# Antibody mutations at a helical site on YfcL

A phenylalanine on a helix, with acidic residues close by, marks this site on the YfcL protein of Pseudidiomarina. The binder is an antibody Fv. However believable they look, the structures and binding effects described here are computed, and none is measured.

Target sequence: MQELEQVFDQAVVDGDDDELFASGYLRGHFDLVVAQLELQDQRAAAAVLPAVQASLDANKHELAPADQQHIADLMAKLARV

Starting design: VH: QVQLQESGPGLVKPSETLSLTCTVSGFSMVNSEWHWVRQAPGKGLEWLGVIWWGGLSWYNTPFTSRLTISVDTSKNQFSLKLSSVTAADTAVYYCARQVMRRGFHWGQGTLVTVSS VL: EIVLTQSPDFQSVTPKEKVTITCRASQSVRNYLHWYQQKPDQSPKLLIKHASTLASGIPSRFSGSGSGTDFTLTINSLEAEDAATYYCQQSKSGRATFGQGTKLEIK

Folding the sequences together gives this model.
């Protein structure tokens, strides 16, 4: 969890506008998913990224293809942590 | 579908604070940019500011000393406060949703008149 | 800071004609330029997003083109219901500015 938040924080500091907006959008889904998992009394960190991906997939129609790619790249970084 | 509804007093006295709320229906607020825009009678559109997920905000330069935008995700609302109003602040005020810098989806608008 | 200048300010047009409205930015906004239609006493309505993508439910007679600093909204066969004011809007850095508007009337 702490390492994942560090990835988001780094994109805010170092990223261009595309990375800033991609990290902001992904962080919004991340926060929503974490809140939902807490309401279900689920605390396993392993459940977080799969739930985030499902949330992204459900909303991907609202994004331009370039932004979908920026978000996918960021998800790949999160998965390596 | 996302619906945006502005609410607040339609009449505000000069020197007081204009306060509006935008209520968001059918969508979570945490993955969008939330804007306020106004339009004086017979005039063009004037952007006031934006608030993001987590409370980061930017304001149009003329309004930085008078404007506060805030968000309450637990109520699915975001709000505008504009202090020290004058007749020049009479306008229709719109809230709007934007995703990843794409186009705005607008609320219905609410007229606020500044008059004694 | 980013100024958008529309041309013309006003145009009176015969039905079925092609209409072109331009928007010029004082600096590049890449493709972060959007077009709105506003009828009297109504909210603005999104027509074109991201320079050239038609918004959901918008008739195919509307189209957008351009990138960088020069953008065009085209209405290929004007209909009476298209009488409205049209605005361009940029969102390159997440801040927004609007063009001054172009009012179209039908003869």
């Amino acid at each position: 969890m702490q390492e994942l938040e560090q990835v988001f924080d780094q994109a805010v500091v170092d990223g261009d506008d595309d990375e800033l907006f991609a990290s902001g959008y992904l962080r919004g889904h991340f926060d929503l998913v974490v809140a939902q998992l807490e309401l279900q009394d689920q605390r396993a960190a392993a459940a977080v990224l799969p739930a985030v991906q499902a949330s992204l997939d459900a909303n991907k129609h609202e994004l331009a293809p370039a932004d979908q790619q920026h978000i996918a790249d960021l998800m790949a970084k999160l998965a390596r942590v | 579908q996302v619906q945006l509804q502005e609410s607040g007093p339609g009449l505000v006295k000069p020197s007081e604070t204009l306060s509006l709320t935008c209520t968001v229906s059918g969508f979570s607020m945490v993955n969008s940019e939330w804007h306020w825009v106004r339009q004086a009678p017979g005039k063009g559109l004037e952007w006031l500011g934006v608030i993001w997920w987590g409370g980061l905000s930017w304001y149009n330069t003329p309004f930085t000393s008078r404007l506060t935008i805030s968000v309450d995700t637990s109520k699915n609302q975001f709000s505008l406060k504009l202090s020290s109003v004058t007749a020049a602040d009479t306008a229709v005020y719109y809230c709007a949703r934007q995703v990843m810098r794409r186009g705005f989806h607008w609320g219905q608008g609410t007229l606020v008149t500044v008059s004694s | 800071e980013i100024v958008l200048t529309q041309s013309p300010d006003f145009q009176s047009v015969t039905p079925k004609e092609k209409v072109t409205i331009t928007c010029r930015a004082s600096q590049s906004v890449r493709n972060y330029l959007h077009w709105y239609q506003q009828k009297p006493d109504q909210s603005p309505k999104l027509l074109i997003k991201h320079a050239s993508t038609l918004a959901s439910g918008i008739p195919s007679r509307f189209s957008g083109s351009g990138s960088g600093t020069d953008f065009t909204l085209t209405i290929n066969s004007l209909e009476a219901e298209d009488a409205a004011t049209y605005y361009c809007q940029q969102s390159k850095s997440g801040r927004a500015t609007f063009g001054q508007g172009t009012k179209l009337e039908i003869k």

Binder residues are labelled heavy or light and numbered sequentially along each chain; all other residues belong to the target. At the start, target Phe21 touches heavy Glu33, Trp52, Trp58, Met100 and Arg101, while target Asp18 forms salt bridges with heavy Arg101 and light Arg30. Each step is made on the best design so far and compared with it.

## Step 1: heavy p.Arg97Tyr + heavy p.Arg101Phe

Replacing both arginines with aromatic residues lowers computed binding, so the starting design stays. In CDR-H3, heavy Arg101 pairs with target Asp18 and lies against Phe21, whereas heavy Arg97 only grazes Glu62. The variant cannot be placed reliably on the target. Phenylalanine cannot form the salt bridge, which is a plausible cost, though either mutation could be responsible.

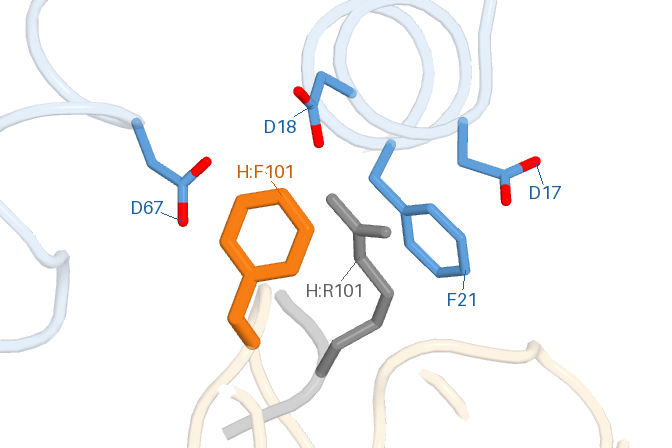
Heavy p.Arg101Phe, overlaid on the earlier pose, with the old side chain gray, the new one orange and target Asp17, Asp18, Phe21 and Asp67 blue. Dashes in these pictures mark polar contacts in a single prediction; the text follows the consensus of the predictions, so the two can differ.

## Step 2: heavy p.Trp53Tyr + light p.Gly94Pro

The tyrosine and proline have a positive predicted effect, and both are carried forward. Heavy Trp53 in CDR-H2 has no lasting contact, while tyrosine just reaches target Gly28 and Asp31. Light Gly94 in CDR-L3 only brushes Phe21, while proline rests against Leu20 and Phe21. Its ring adds nonpolar surface and may stiffen the loop, but its share of the gain is unknown.

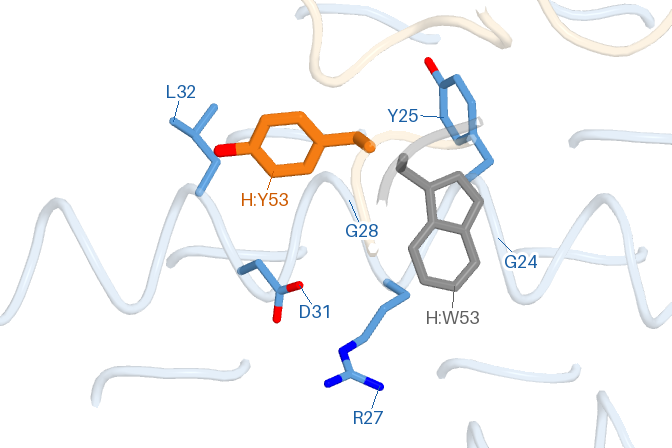
Heavy p.Trp53Tyr near target Arg27, Gly28, Asp31 and Leu32.

## Step 3: heavy p.Leu56Lys + heavy p.Arg101Lys

With lysine at both positions, the modelled interaction gets much weaker, and the pair is dropped. Beforehand, heavy Leu56 touches target Val12, and heavy Arg101 lies along Asp17 and Phe21 while bridging to Asp18. No dependable pose emerges afterwards. Lysine keeps arginine's charge but lacks its flat guanidinium group, and in place of leucine it puts a charge beside a nonpolar residue. Either could hurt.

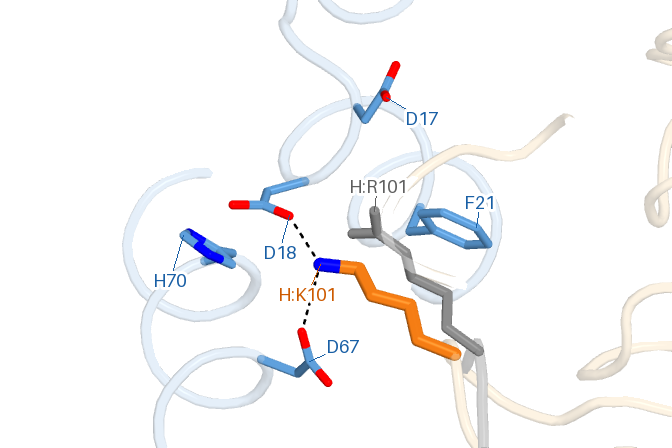
Heavy p.Arg101Lys beside target Asp17, Asp18, Phe21 and Asp67.

## Step 4: heavy p.Met100Asp + heavy p.Arg101His

These adjacent mutations are strongly disfavored by the calculation and are not kept. Heavy Met100 nestles among target Phe21, Tyr25, Leu63 and Asp67. The variant's position is uncertain, but aspartate would presumably suit this largely nonpolar spot poorly, especially with another acid nearby. Histidine, shorter than arginine and mostly neutral, is unlikely to preserve the salt bridge to Asp18.

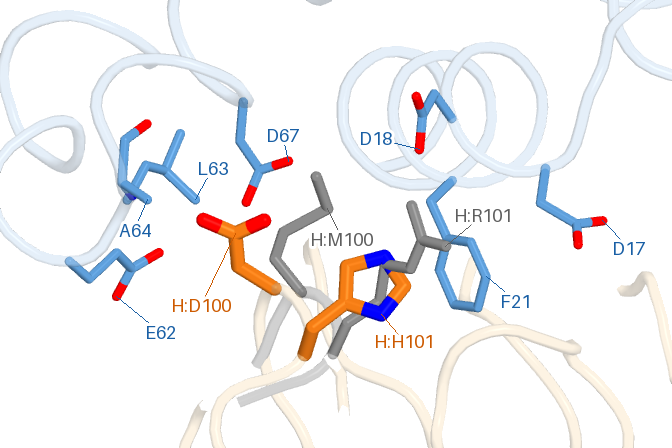
Heavy p.Met100Asp + heavy p.Arg101His, overlaid on the earlier pose, with target Asp18, Phe21, Leu63 and Asp67.

## Step 5: heavy p.Met100Trp + light p.Ser91Tyr

Enlarging both side chains sends computed binding sharply down, leaving the step 2 design in place. Heavy Met100 fits between target Phe21, Tyr25 and Leu63, and light Ser91 skims Phe21. The new contacts cannot be read with confidence. Rigid rings may crowd the space around Phe21, where a flexible methionine and a small serine fit.

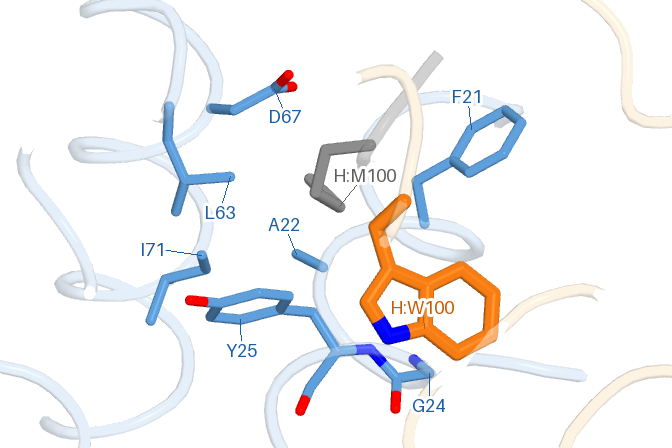
Heavy p.Met100Trp among target Phe21, Tyr25, Leu63 and Asp67.

## Step 6: heavy p.Met100His + light p.Pro94Tyr

For histidine and tyrosine here, the predicted effect is strongly negative, and neither is retained. Both original residues touch target Phe21, with heavy Met100 also reaching Tyr25 and Leu63, and light Pro94 reaching Leu20. The variant yields no trustworthy complex. Histidine may be too polar or inflexible, and tyrosine may spoil the compact fit of proline.

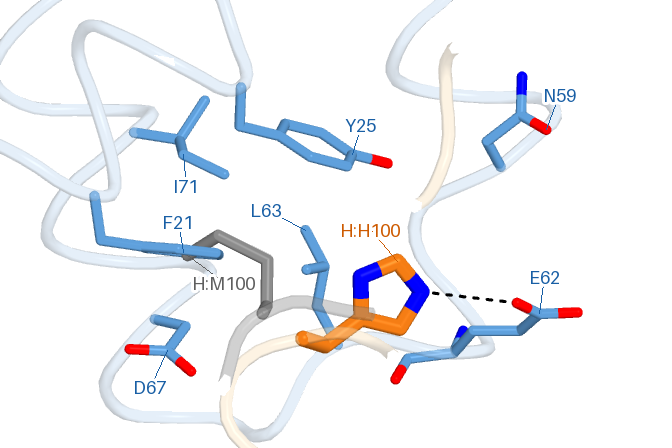
Heavy p.Met100His with target Phe21, Tyr25, Glu62 and Leu63.

## Step 7: heavy p.Asn31Met + light p.Ser91Ile

These more hydrophobic side chains leave computed binding about level, and the best design so far stands. Heavy Asn31 lies against target Tyr25, whereas methionine meets Gly28 and His29. Light Ile91 touches Phe21 as faintly as serine does. Elsewhere, heavy Val99 shifts from Glu62 to Tyr25, heavy Arg101 gains a salt bridge to Asp67, and light Pro94 loses Leu20. The gains and losses may cancel.

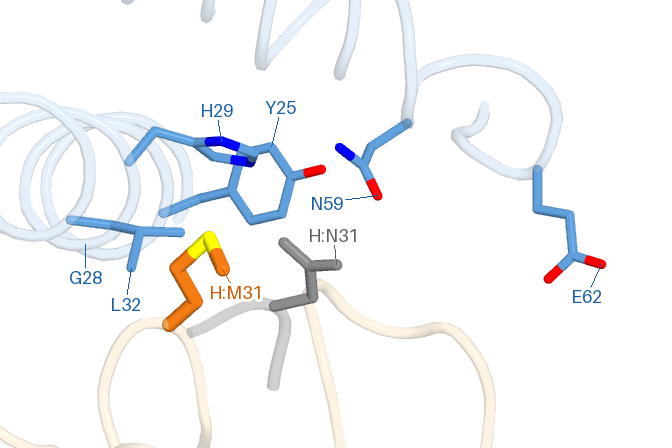
Heavy p.Asn31Met near target Tyr25, Gly28 and His29.

## Step 8: heavy p.Val30Tyr + heavy p.Trp58Phe

This pair makes the modelled interaction much stronger, and the variant becomes the best design so far. Heavy Val30 in CDR-H1 touches target Gly28 and Leu32; tyrosine keeps both and adds His29. Glycine leaves an open patch on a helix, which a ring can probably cover better than valine. Heavy Phe58 meets Leu20 as tryptophan does. The visible gain is at heavy position 30, but either mutation may contribute.

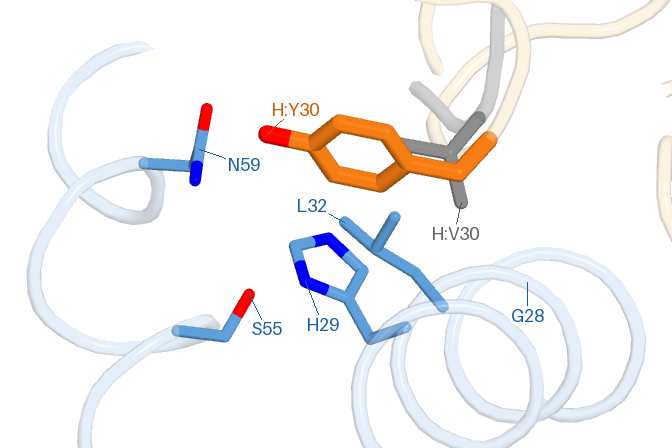
Heavy p.Val30Tyr beside target Gly28, His29 and Leu32.

## Step 9: heavy p.Leu56Tyr + heavy p.Met100Ser

Computed binding falls steeply with the tyrosine and serine, which are discarded. Heavy Tyr56 keeps leucine's contact with target Val12 and adds Ser23 and Gly24. Heavy Ser100 hydrogen-bonds to the Glu62 backbone and still touches Leu63, but gives up methionine's contacts with Phe21, Ala22, Tyr25 and Asp67. Heavy Asn31, Glu33 and Trp52 also lose packing. New polar links to Asp67 from heavy Arg101 and light Tyr32 apparently cannot compensate.

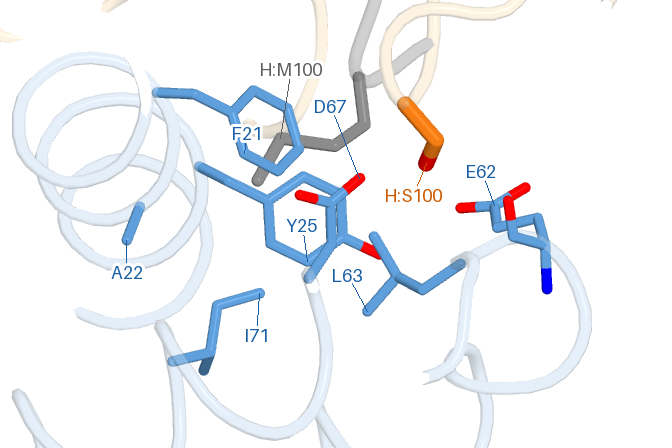
Heavy p.Met100Ser among target Phe21, Tyr25, Glu62 and Leu63.

## Step 10: heavy p.Glu33Thr + light p.Ser93Arg

The calculation strongly disfavors this threonine and arginine, so the step 8 design remains. Light Arg93 forms a salt bridge with target Asp17, which serine hardly reaches, and heavy Arg101 gains one with Asp67. However, heavy Thr33 loses glutamate's contact with Phe21, and heavy Tyr53 comes away from Gly28 and Asp31. Lost packing may outweigh the added charge pairs.

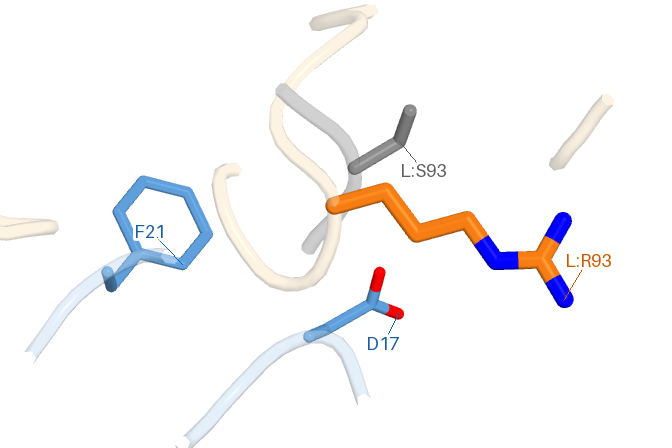
Light p.Ser93Arg with target Asp17 and Phe21.

## Step 11: heavy p.Tyr30Phe + light p.Tyr32Glu

When these tyrosines are replaced, computed binding goes up, and both mutations are kept. Heavy Phe30 covers target Gly28, His29 and Leu32 as tyrosine does, suggesting that the hydroxyl is dispensable. Light Tyr32 in CDR-L1 makes glancing contact with Asp18 and Asp67, while glutamate makes none that persists. The contacts do not explain the improvement.

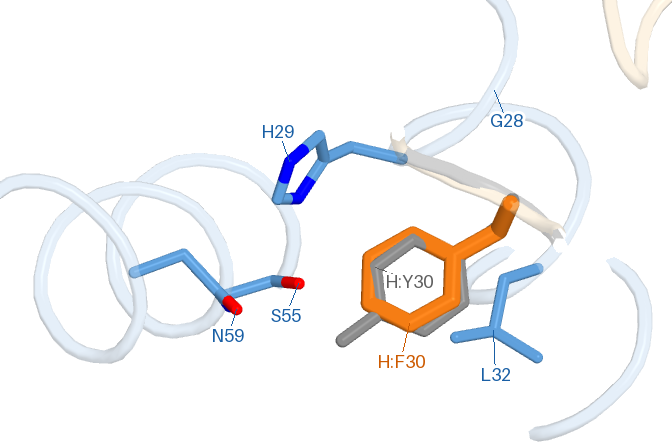
Heavy p.Tyr30Phe beside target Gly28, His29 and Leu32.

## Step 12: heavy p.Gly54Tyr + light p.Ser91Tyr

Adding these tyrosines has a large negative predicted effect, and they are set aside. Heavy Gly54 scarcely meets target Arg27 and Asp31, whereas tyrosine lies against Gly24 and Arg27. Heavy Tyr53 gains a hydrogen bond to the Arg27 backbone, and heavy Phe30 trades His29 for Asp31. Light Tyr91 still only grazes Phe21. The added contacts do not account for the loss; loop strain or crowding might.

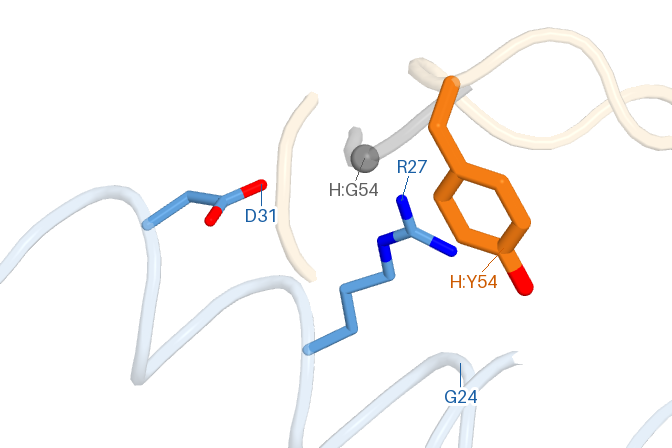
Heavy p.Gly54Tyr near target Gly24, Arg27 and Asp31.

## Step 13: heavy p.Tyr53Ile + light p.Arg30Lys

The modelled interaction weakens with isoleucine and lysine, and neither goes forward. Heavy Tyr53 rests on target Gly28 and Asp31, while the shorter, branched isoleucine finds no stable partner. Light Lys30 preserves arginine's salt bridge to Asp18. The missing ring is the likelier cause, although the mutations are not tested separately.

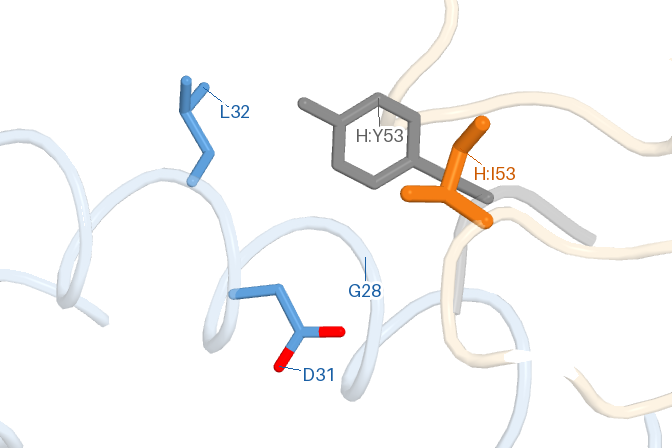
Heavy p.Tyr53Ile with target Gly28, Asp31 and Leu32.

## Step 14: heavy p.Phe58Tyr + light p.Ser91Thr

These conservative mutations are disfavored by the calculation, and the step 11 design stays. Heavy Tyr58 still meets target Leu20, and light Thr91 stays at the fringe of Phe21. Heavy Trp52 and Leu56 lose Leu20, while heavy Arg101 gains Asp67 and light Pro94 gains Asp17. An extra hydroxyl or methyl group may be enough to disturb the fit around Leu20.

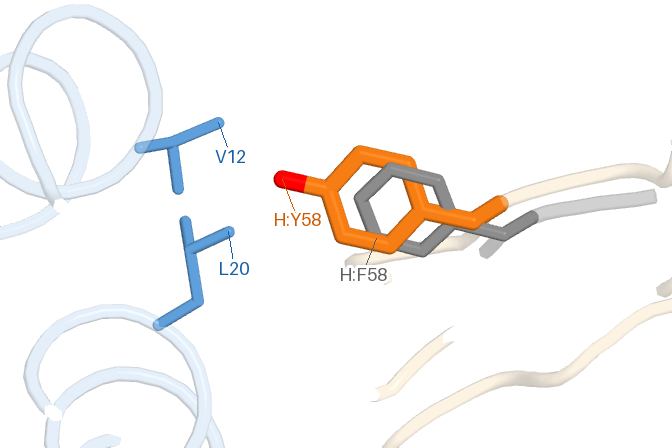
Heavy p.Phe58Tyr beside target Val12 and Leu20.

## Step 15: heavy p.Phe30Val + heavy p.Glu33Pro

With valine and proline in CDR-H1, computed binding goes far down, and the pair is rejected. Heavy Val30 retains target Leu32 but loses the ring's contacts with Gly28 and His29. Heavy Pro33 gives up glutamate's contact with Phe21 and may distort the backbone. Heavy Asn31, Tyr53 and Leu56 also shift or lose contacts, suggesting a wider disturbance.

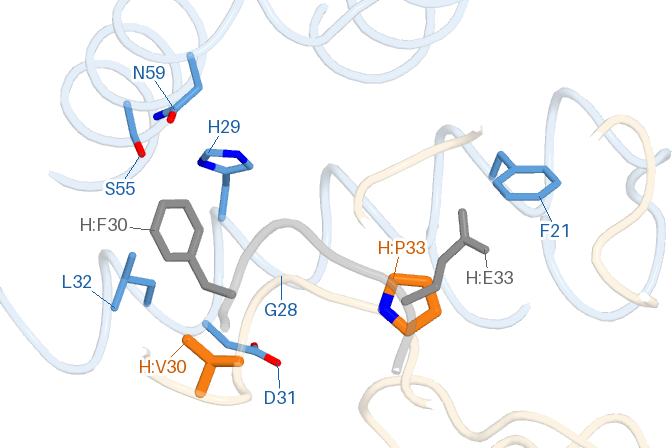
Heavy p.Phe30Val + heavy p.Glu33Pro with target Phe21, Gly28, His29 and Leu32.

## The resulting design

The best design overall comes from step 11, and its predicted binding is far stronger than at the start. It carries heavy p.Val30Phe + heavy p.Trp53Tyr + heavy p.Trp58Phe + light p.Tyr32Glu + light p.Gly94Pro, and its interface is modelled with confidence.

Final design: VH: QVQLQESGPGLVKPSETLSLTCTVSGFSMFNSEWHWVRQAPGKGLEWLGVIWYGGLSFYNTPFTSRLTISVDTSKNQFSLKLSSVTAADTAVYYCARQVMRRGFHWGQGTLVTVSS VL: EIVLTQSPDFQSVTPKEKVTITCRASQSVRNELHWYQQKPDQSPKLLIKHASTLASGIPSRFSGSGSGTDFTLTINSLEAEDAATYYCQQSKSPRATFGQGTKLEIK

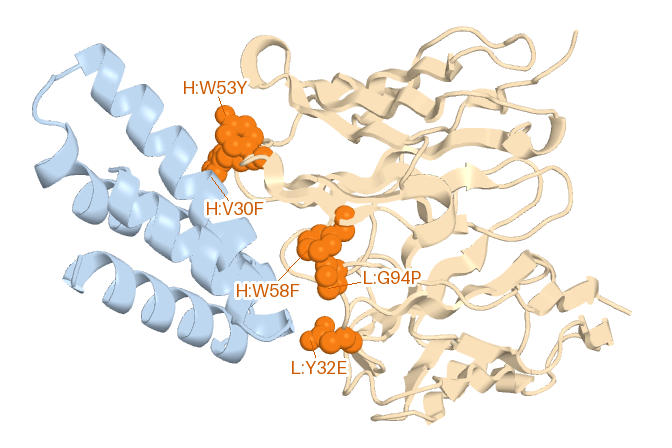
The whole final complex, with the target pale blue, the binder pale orange and side chains that differ from the start as orange spheres.

## What YfcL wants from a binder

Because the mutations come in pairs, preferences at single positions are inferences. The predictions favor a close fit around target Phe21, provided by heavy Glu33, Trp52, Met100 and Arg101 with light Pro94. Heavy position 100 appears to need a flexible, nonpolar side chain, since variants with aspartate, tryptophan, histidine or serine all fare much worse. At heavy position 101, arginine combines packing with a salt bridge to target Asp18, and variants with lysine, histidine or phenylalanine fall short. Light Arg30 and Lys92 add positive charge opposite Asp18 and Asp17.

Over target Gly28, the calculations favor aromatic rings, as in heavy Phe30 and Tyr53. Around target Leu20, they favor the nonpolar cluster of heavy Trp52, Leu56 and Phe58 with light Pro94.

The predictions argue against shortening heavy Glu33 and against tyrosine at heavy position 54 or light position 91. They also argue against trading packing for polar contacts: no step that gains the salt bridge to target Asp67 improves computed binding.